The target is the bacterial large ribosomal subunit protein bL9.

Target sequence: MSKTKLILTDNVVGLGSESDMVEVASGYARNFLLPQGRAIPASAGNERYLDSLKKKRAQREFQEQQNMQALKESLDKLPPLVITVKTGEGGKMFGSVTVGMICDEMKNQFDVELDKRKVALEKSIRDLGPHEVELKLHGDINGTLKVKVESENPLPEPEEIAAEEAKKQEPAAEEAKAEDA

Starting binder sequence: SRREELKRIERTLEGIETNLPVMRIKLLMALQKVPGDDEMERKIQKAIKKVEKDMKIVEELMRIVKELL

In silico complex, binder last:
Amino acid sequence: MSKTKLILTDNVVGLGSESDMVEVASGYARNFLLPQGRAIPASAGNERYLDSLKKKRAQREFQEQQNMQALKESLDKLPPLVITVKTGEGGKMFGSVTVGMICDEMKNQFDVELDKRKVALEKSIRDLGPHEVELKLHGDINGTLKVKVESENPLPEPEEIAAEEAKKQEPAAEEAKAEDA
Amino acid sequence: SRREELKRIERTLEGIETNLPVMRIKLLMALQKVPGDDEMERKIQKAIKKVEKDMKIVEELMRIVKELL
């Protein structure tokens, strides 16, 4: 029973995936896998070459993951993005906060250009106060952008409006300590 | 007074503490835009590491200033 060790360069159904080392009948290797470029011989040189490529790819993937974690951490350290909107009677917003507005304000306030497609906002924000907007960074790693929606209208009673927002902000008390002091 | 000067230093440090994460974000985003330029990637990574070191230094300085207040 003659067998030949190969390293697959492509997925082969029923045999293995790319980069797998397999043993197959020598005729199958010689007449099918090798001529079609679906495998290479499992020599010491080929194994070292493949290991080198795997290490290089793993290092790049690790670096990319670290970069995205760093980006996530830096986003967490930013003060909330302040978006000012017009309100009517009773403090209700006219309109809503869109992805476009968030991206524009990131550029205006922090000089950071966001890709609108990476902002995960299914519905426009319609409420005042603090919100968290998810950003799709890379792969499975997501960041969080803190957004605070404020009223442009200090009249007729700015102190009354501020008192109401303070009561609404009890769950988001973070804002009262870090940014305004 | 000493307290007033420490509070002024605290405000300055707070500004730097905000600017450094922004700088790190901008550098990381720039890194995504230059795949295949190994020299530029190295320069940006070096700048990112310097910013990260400065972020730790500013955090330490802020801790010290707040203890003095």

Binding was never measured, and every structure and effect described here is a computational prediction.

## Mutant 1

The I25P+M55L substitutions are predicted to reduce affinity sharply. In the starting binder, I25 on helix 1 rests against target L71, S74, L75, L78 and V112, a mostly nonpolar patch, while M55 on helix 2 touches target K77. The mutant has no reliably modelled binding position. Proline lacks the amide hydrogen that a helix needs, so I25P is the likelier cause, although it is not tested alone. The starting design remains the running best.

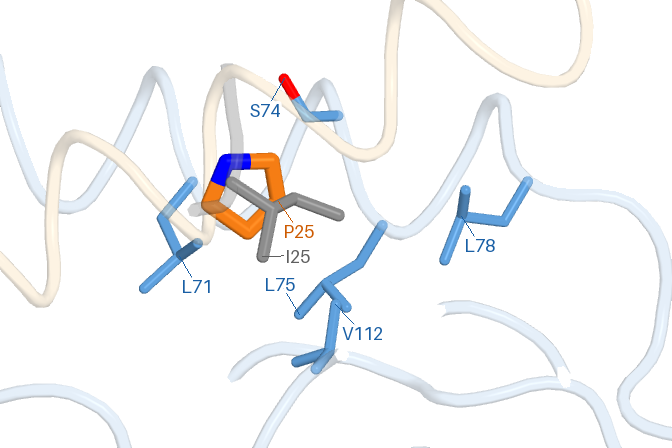
I25P overlaid on the earlier design's pose beside target L71, S74, L75, L78 and V112, with the old side chain gray, the new one orange and target residues blue. Only one of the repeated predictions is pictured each time, with dashes for its possible hydrogen bonds; only those that persist from model to model count as bonds in the text.

## Mutant 2

For M29Q+Q45Y, the computed verdict is beneficial. On helix 1, M29 lay against target V112, whereas Q29 hydrogen-bonds to the backbone of target E113. On helix 2, Q45 only grazed target Q63 and N67, but Y45 lies against both and hydrogen-bonds to N67. Tyrosine offers a broad ring and a hydroxyl, which plausibly suit these polar neighbors. Either change may supply the gain, which comes despite lost contacts with target A70, L78 and D111. Both enter the running best.

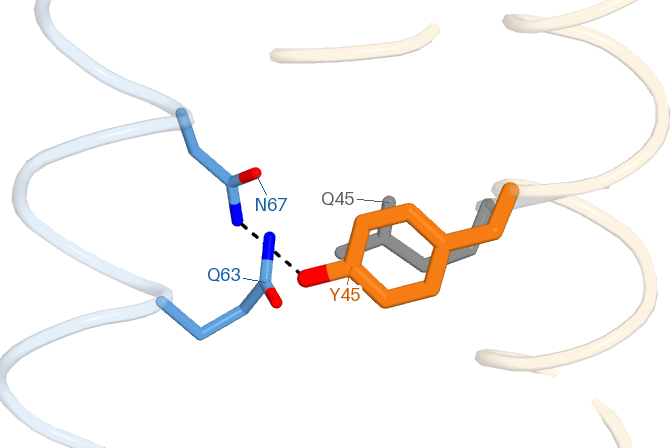
Q45Y with target Q63 and N67.

## Mutant 3

V22P+L28Q+L31P makes predicted binding much weaker. All three positions are on helix 1, where V22 met target F110, L28 covered target N67, A70 and L71, and L31 just brushed N67. No dependable complex emerges. The prolines probably distort the helix, and glutamine puts a polar group on a largely nonpolar surface. None of the changes is kept.

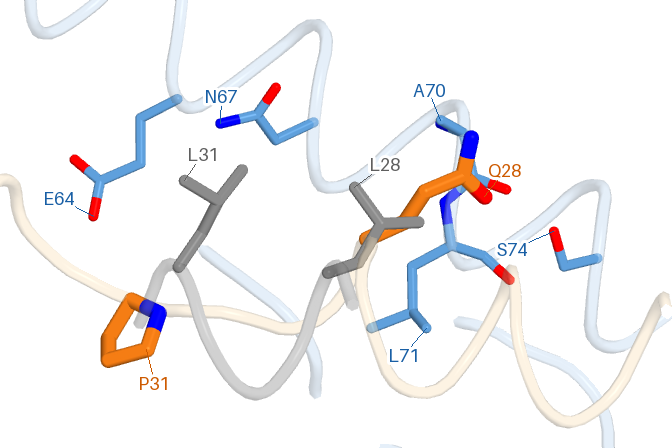
L28Q and L31P overlaid on the earlier design's pose, with target E64, N67, A70, L71 and S74.

## Mutant 4

For predicted binding, I25V+K26R+Q29S is strongly detrimental. The shorter V25 no longer reaches target L75. R26 trades the lysine's salt bridge with target D111 for nonpolar contact there and a hydrogen bond to the backbone of target F110. S29 loses the hydrogen bond to target E113. Elsewhere, a salt bridge from binder K33 to target E113 appears, and one from binder E59 to target K77 disappears. Several small losses may add up, and the running best stands.

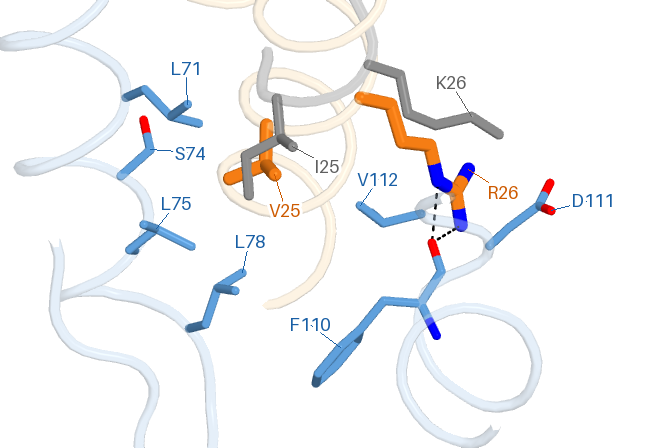
I25V and K26R with target L71, S74, L75, L78, F110, D111 and V112.

## Mutant 5

With E10Q+P21V, predicted binding improves. Position 10 has no lasting target contact before or after. P21, within helix 1, touched only target K77, whereas V21 also reaches target S74 and L78. Binder R24 regains its hydrogen bond to the backbone of target A70, while binder M55 leaves K77. Valine adds nonpolar contact and restores a backbone amide hydrogen, making it the more plausible contributor, though it is not isolated. Both changes are carried forward.

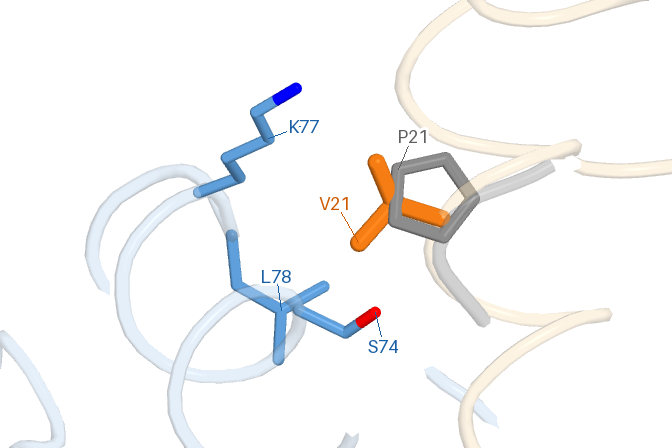
P21V with target S74, K77 and L78.

## Mutant 6

The T18V+K26E+L31F substitutions reduce predicted affinity, and the binder docks differently. T18 lay against target P79 and F110, but V18 sits on target S74, L75, L78 and V112. E26 pairs with target K118 in place of D111, and F31 loses the leucine's faint contact with target N67. Repulsion between E26 and the acidic D111 may drive the shift. The running best is unchanged.

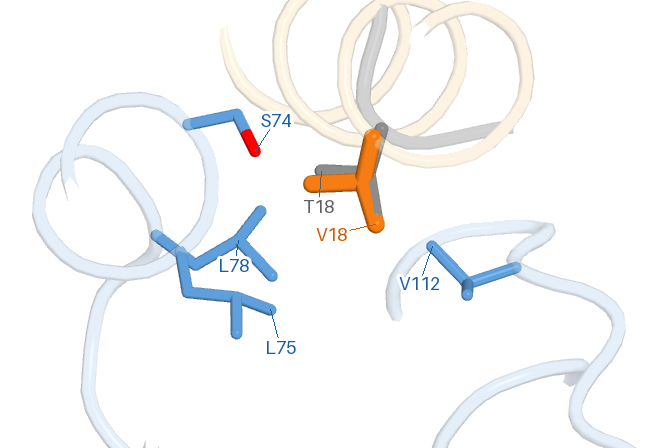
T18V with target S74, L75, L78 and V112, the old binder overlaid on the new pose.

## Mutant 7

The modelled verdict on R24W+K26N is detrimental. R24, on helix 1, hydrogen-bonded to target S74 and the backbone of A70, and formed a salt bridge with target E73. W24 lies over these residues and target K77 but makes none of those bonds. N26 replaces the salt bridge to target D111 with a hydrogen bond to its backbone. Removing positive charges beside acidic residues is a reasonable explanation, and neither change is kept.

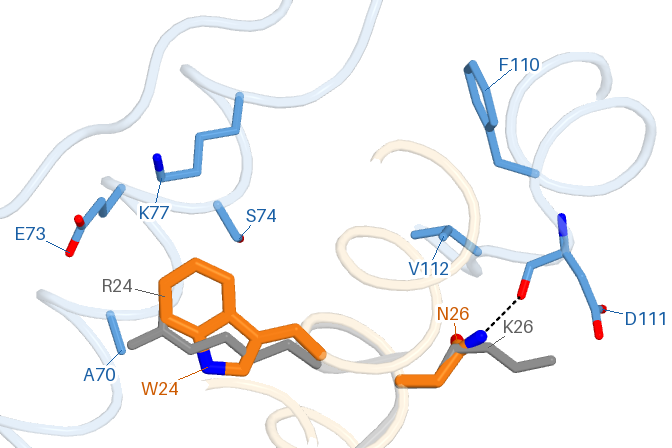
R24W and K26N with target A70, E73, S74, K77, F110, D111 and V112.

## Mutant 8

R24S+Q32W makes predicted binding far weaker. S24 keeps the hydrogen bond to target S74 but loses A70 and E73. Further along helix 1, W32 retains the glutamine's contact with target M68 and adds L71, while binder I25 loses target L75. This second replacement of R24 again suggests that its reach and charge matter, although the bulky tryptophan may share the blame. The running best stays.

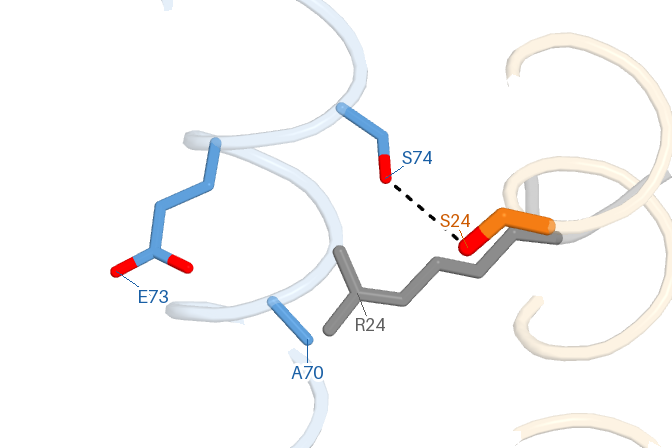
R24S with target A70, E73 and S74.

## Mutant 9

For predicted binding, T12I+Q29L+K53E is neutral. Positions 12 and 53 make no consistent target contact in either form. L29 gives up the hydrogen bond to target E113 and only skims target L71, V112 and E113. Binder K26 gains contact with target D111 and V112, while binder R24 loses its bond to target A70. The hydrogen bond from Q29 thus seems dispensable, or its loss is offset. The changes are not adopted.

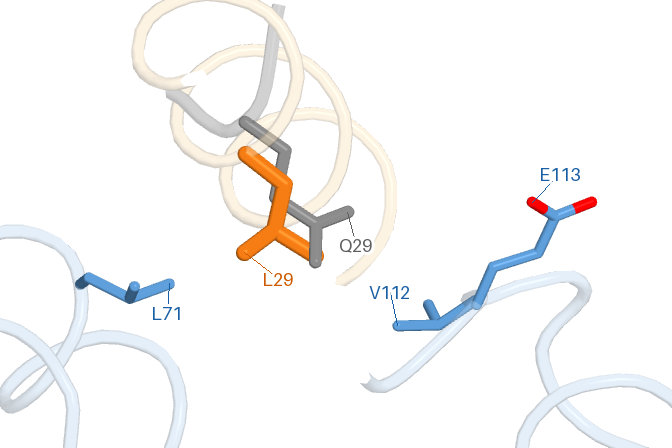
Q29L with target L71, V112 and E113.

## Mutant 10

With E17Y+L27Y+E67A, binding is predicted to improve. On helix 1, E17 had no stable partner, whereas Y17 leans on target K77, whose long side chain suits an aromatic ring. Positions 27 and 67 stay clear of the target. Binder I25 loses target L75, and binder R24 comes close to the like-charged K77, yet neither prevents the gain. Y17 is the most visible explanation, but indirect effects of the other changes remain possible. All three join the running best.

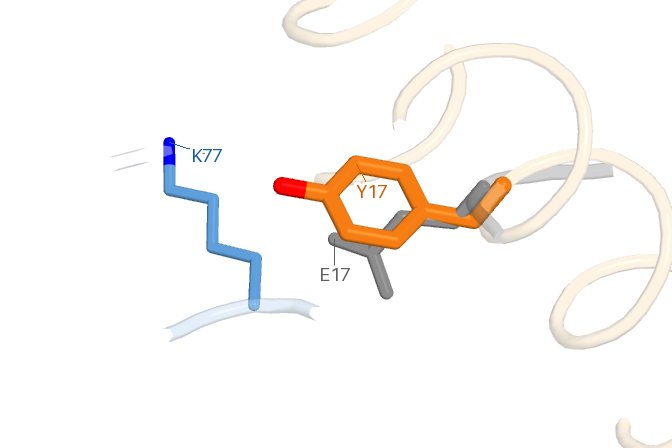
E17Y with target K77.

## Mutant 11

The L28M+E41T substitutions are predicted to reduce affinity. M28 keeps the leucine's contacts with target A70 and L71 but loses N67. On helix 2, T41 cannot form the salt bridge that E41 made with target R60. The flexible methionine may fit less snugly than branched leucine, or the missing charge may matter. Both changes are discarded.

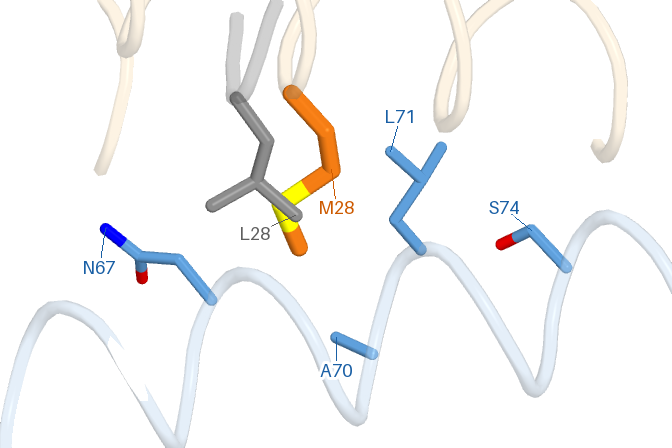
L28M with target N67, A70, L71 and S74.

## Mutant 12

For V22Y+Q29D, the computed verdict is strongly detrimental. V22 rested on target F110 and Q29 bonded to the backbone of target E113, but the mutant cannot be placed with confidence. Tyrosine may be too large for the valine's space, and aspartate would bring negative charge near target D111 and E113. The running best is retained.

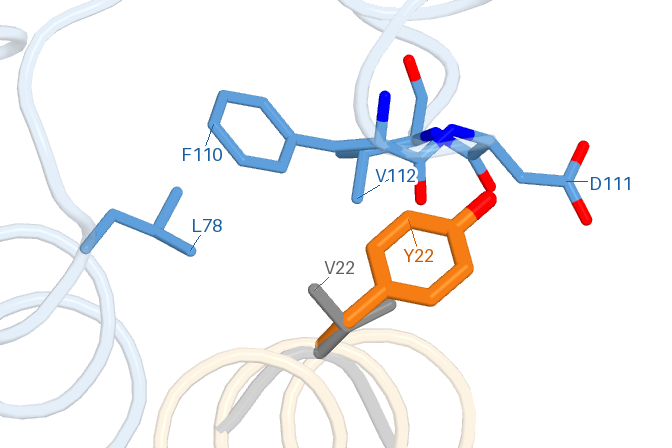
V22Y overlaid on the earlier design's pose, with target L78, F110, D111 and V112.

## Mutant 13

P35K+L61Q leaves predicted binding essentially no different. In the loop between the binder's helices, K35 forms a salt bridge with target E64, where proline had no steady contact. Position 61 on helix 2 remains off the interface. The bridge from binder E41 to target R60 disappears, so one ion pair may simply offset another. Neither change is kept.

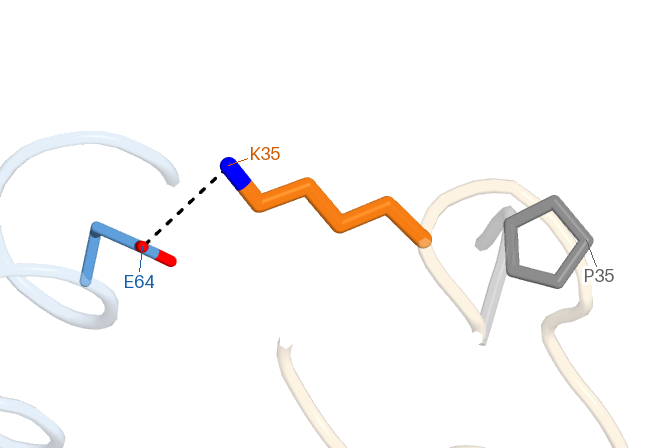
P35K with target E64.

## Mutant 14

For predicted binding, E5R+P35K is neutral. Position 5, early in helix 1, has no steady target contact with either charge. This time K35 only grazes target E64, which suggests that its salt bridge forms unreliably. The running best stands.

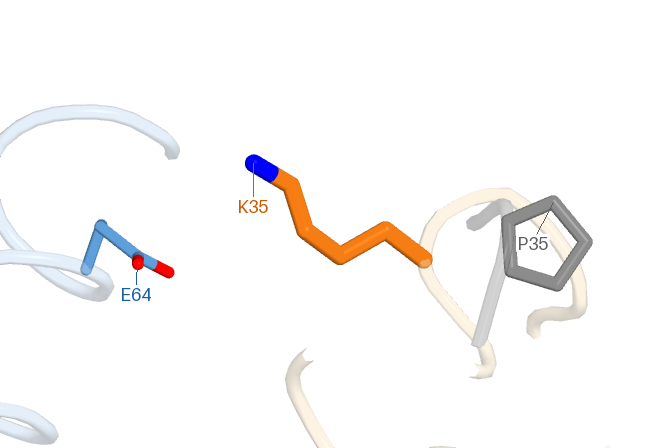
P35K beside target E64.

## Mutant 15

With K26D+E41K, predicted binding worsens greatly. Binder K26 paired with target D111, and binder E41 with target R60. The mutant has no trustworthy docked position. Each reversal would turn an attraction into a repulsion, which plausibly explains the result, though their shares cannot be separated. Both are rejected.

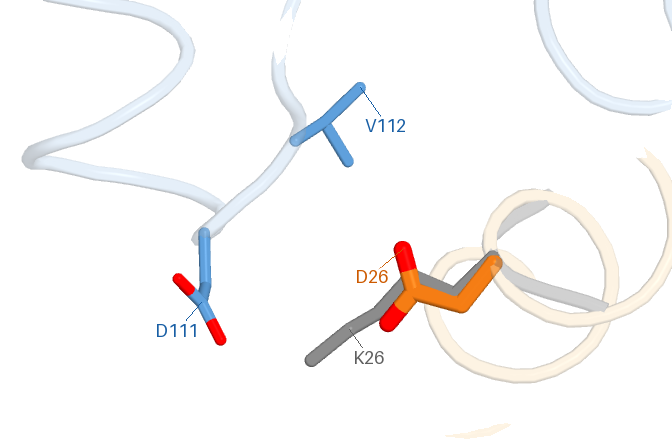
K26D overlaid on the earlier design's pose, with target D111 and V112.

## Mutant 16

The E5R+P35K+L61Q substitutions are neutral with respect to predicted affinity. Positions 5 and 61 still have no partner on the target, and K35 again only brushes target E64. Binder Q32 gains a hydrogen bond to E64 without evident benefit. Across these combinations, lysine in the loop appears tolerated but adds little, and the running best is unchanged.

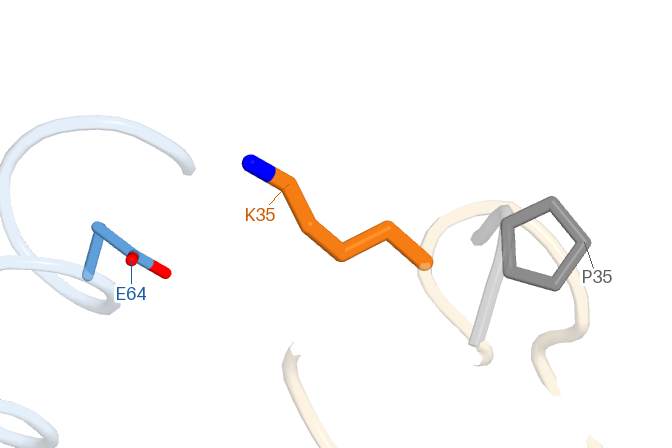
P35K near target E64.

## Mutant 17

The modelled verdict on V21D+V22E is strongly detrimental. V21 lay against target S74, K77 and L78, and V22 against target F110. No credible complex is obtained. Burying carboxylates against leucine and phenylalanine would strip away their water without compensation, a cost that the nearby K77 apparently cannot repay. Neither change is kept.

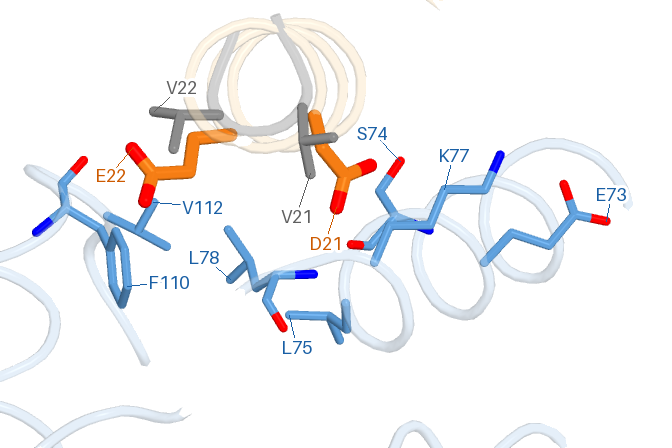
V21D and V22E overlaid on the earlier design's pose, with target E73, S74, L75, K77, L78, F110 and V112.

## The final design

The best design overall is mutant 10, which carries E10Q+E17Y+P21V+L27Y+M29Q+Q45Y+E67A. It is predicted to bind far better than the starting design, with a confidently modelled interface.

Final binder sequence: SRREELKRIQRTLEGIYTNLVVMRIKYLQALQKVPGDDEMERKIYKAIKKVEKDMKIVEELMRIVKALL

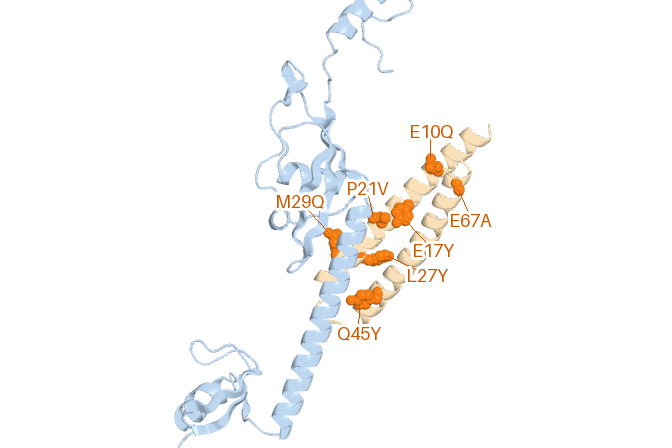
The whole final complex, with the target pale blue, the binder pale orange and the side chains that differ from the start as orange spheres.

## What the target wants

The predictions favor an unbroken helix 1 with aliphatic side chains at its core. Binder V21, V22, I25 and L28 together cover target A70, L71, L78, F110 and V112, flanked by binder T18 on target P79 and binder Q32 on target M68.

Around this core, they favor long, positive side chains at binder positions 24 and 26: arginine hydrogen-bonding to target A70 and S74, and lysine pairing with target D111. Tyrosines accompany gains at binder position 17, against target K77, and position 45, against target Q63 and N67. Binder E41 and E59 add salt bridges to target R60 and K77, although these can come and go. Position 29 accepts glutamine or leucine, and changes at 5, 12, 35, 53 and 61 make little difference.

The predictions disfavor proline within helix 1, polar or oversized residues in the core, replacement of binder R24 or K26, and acidic residues facing target D111 and E113. Because every mutant combines changes, these preferences are inferred from patterns, and no single change is tested alone.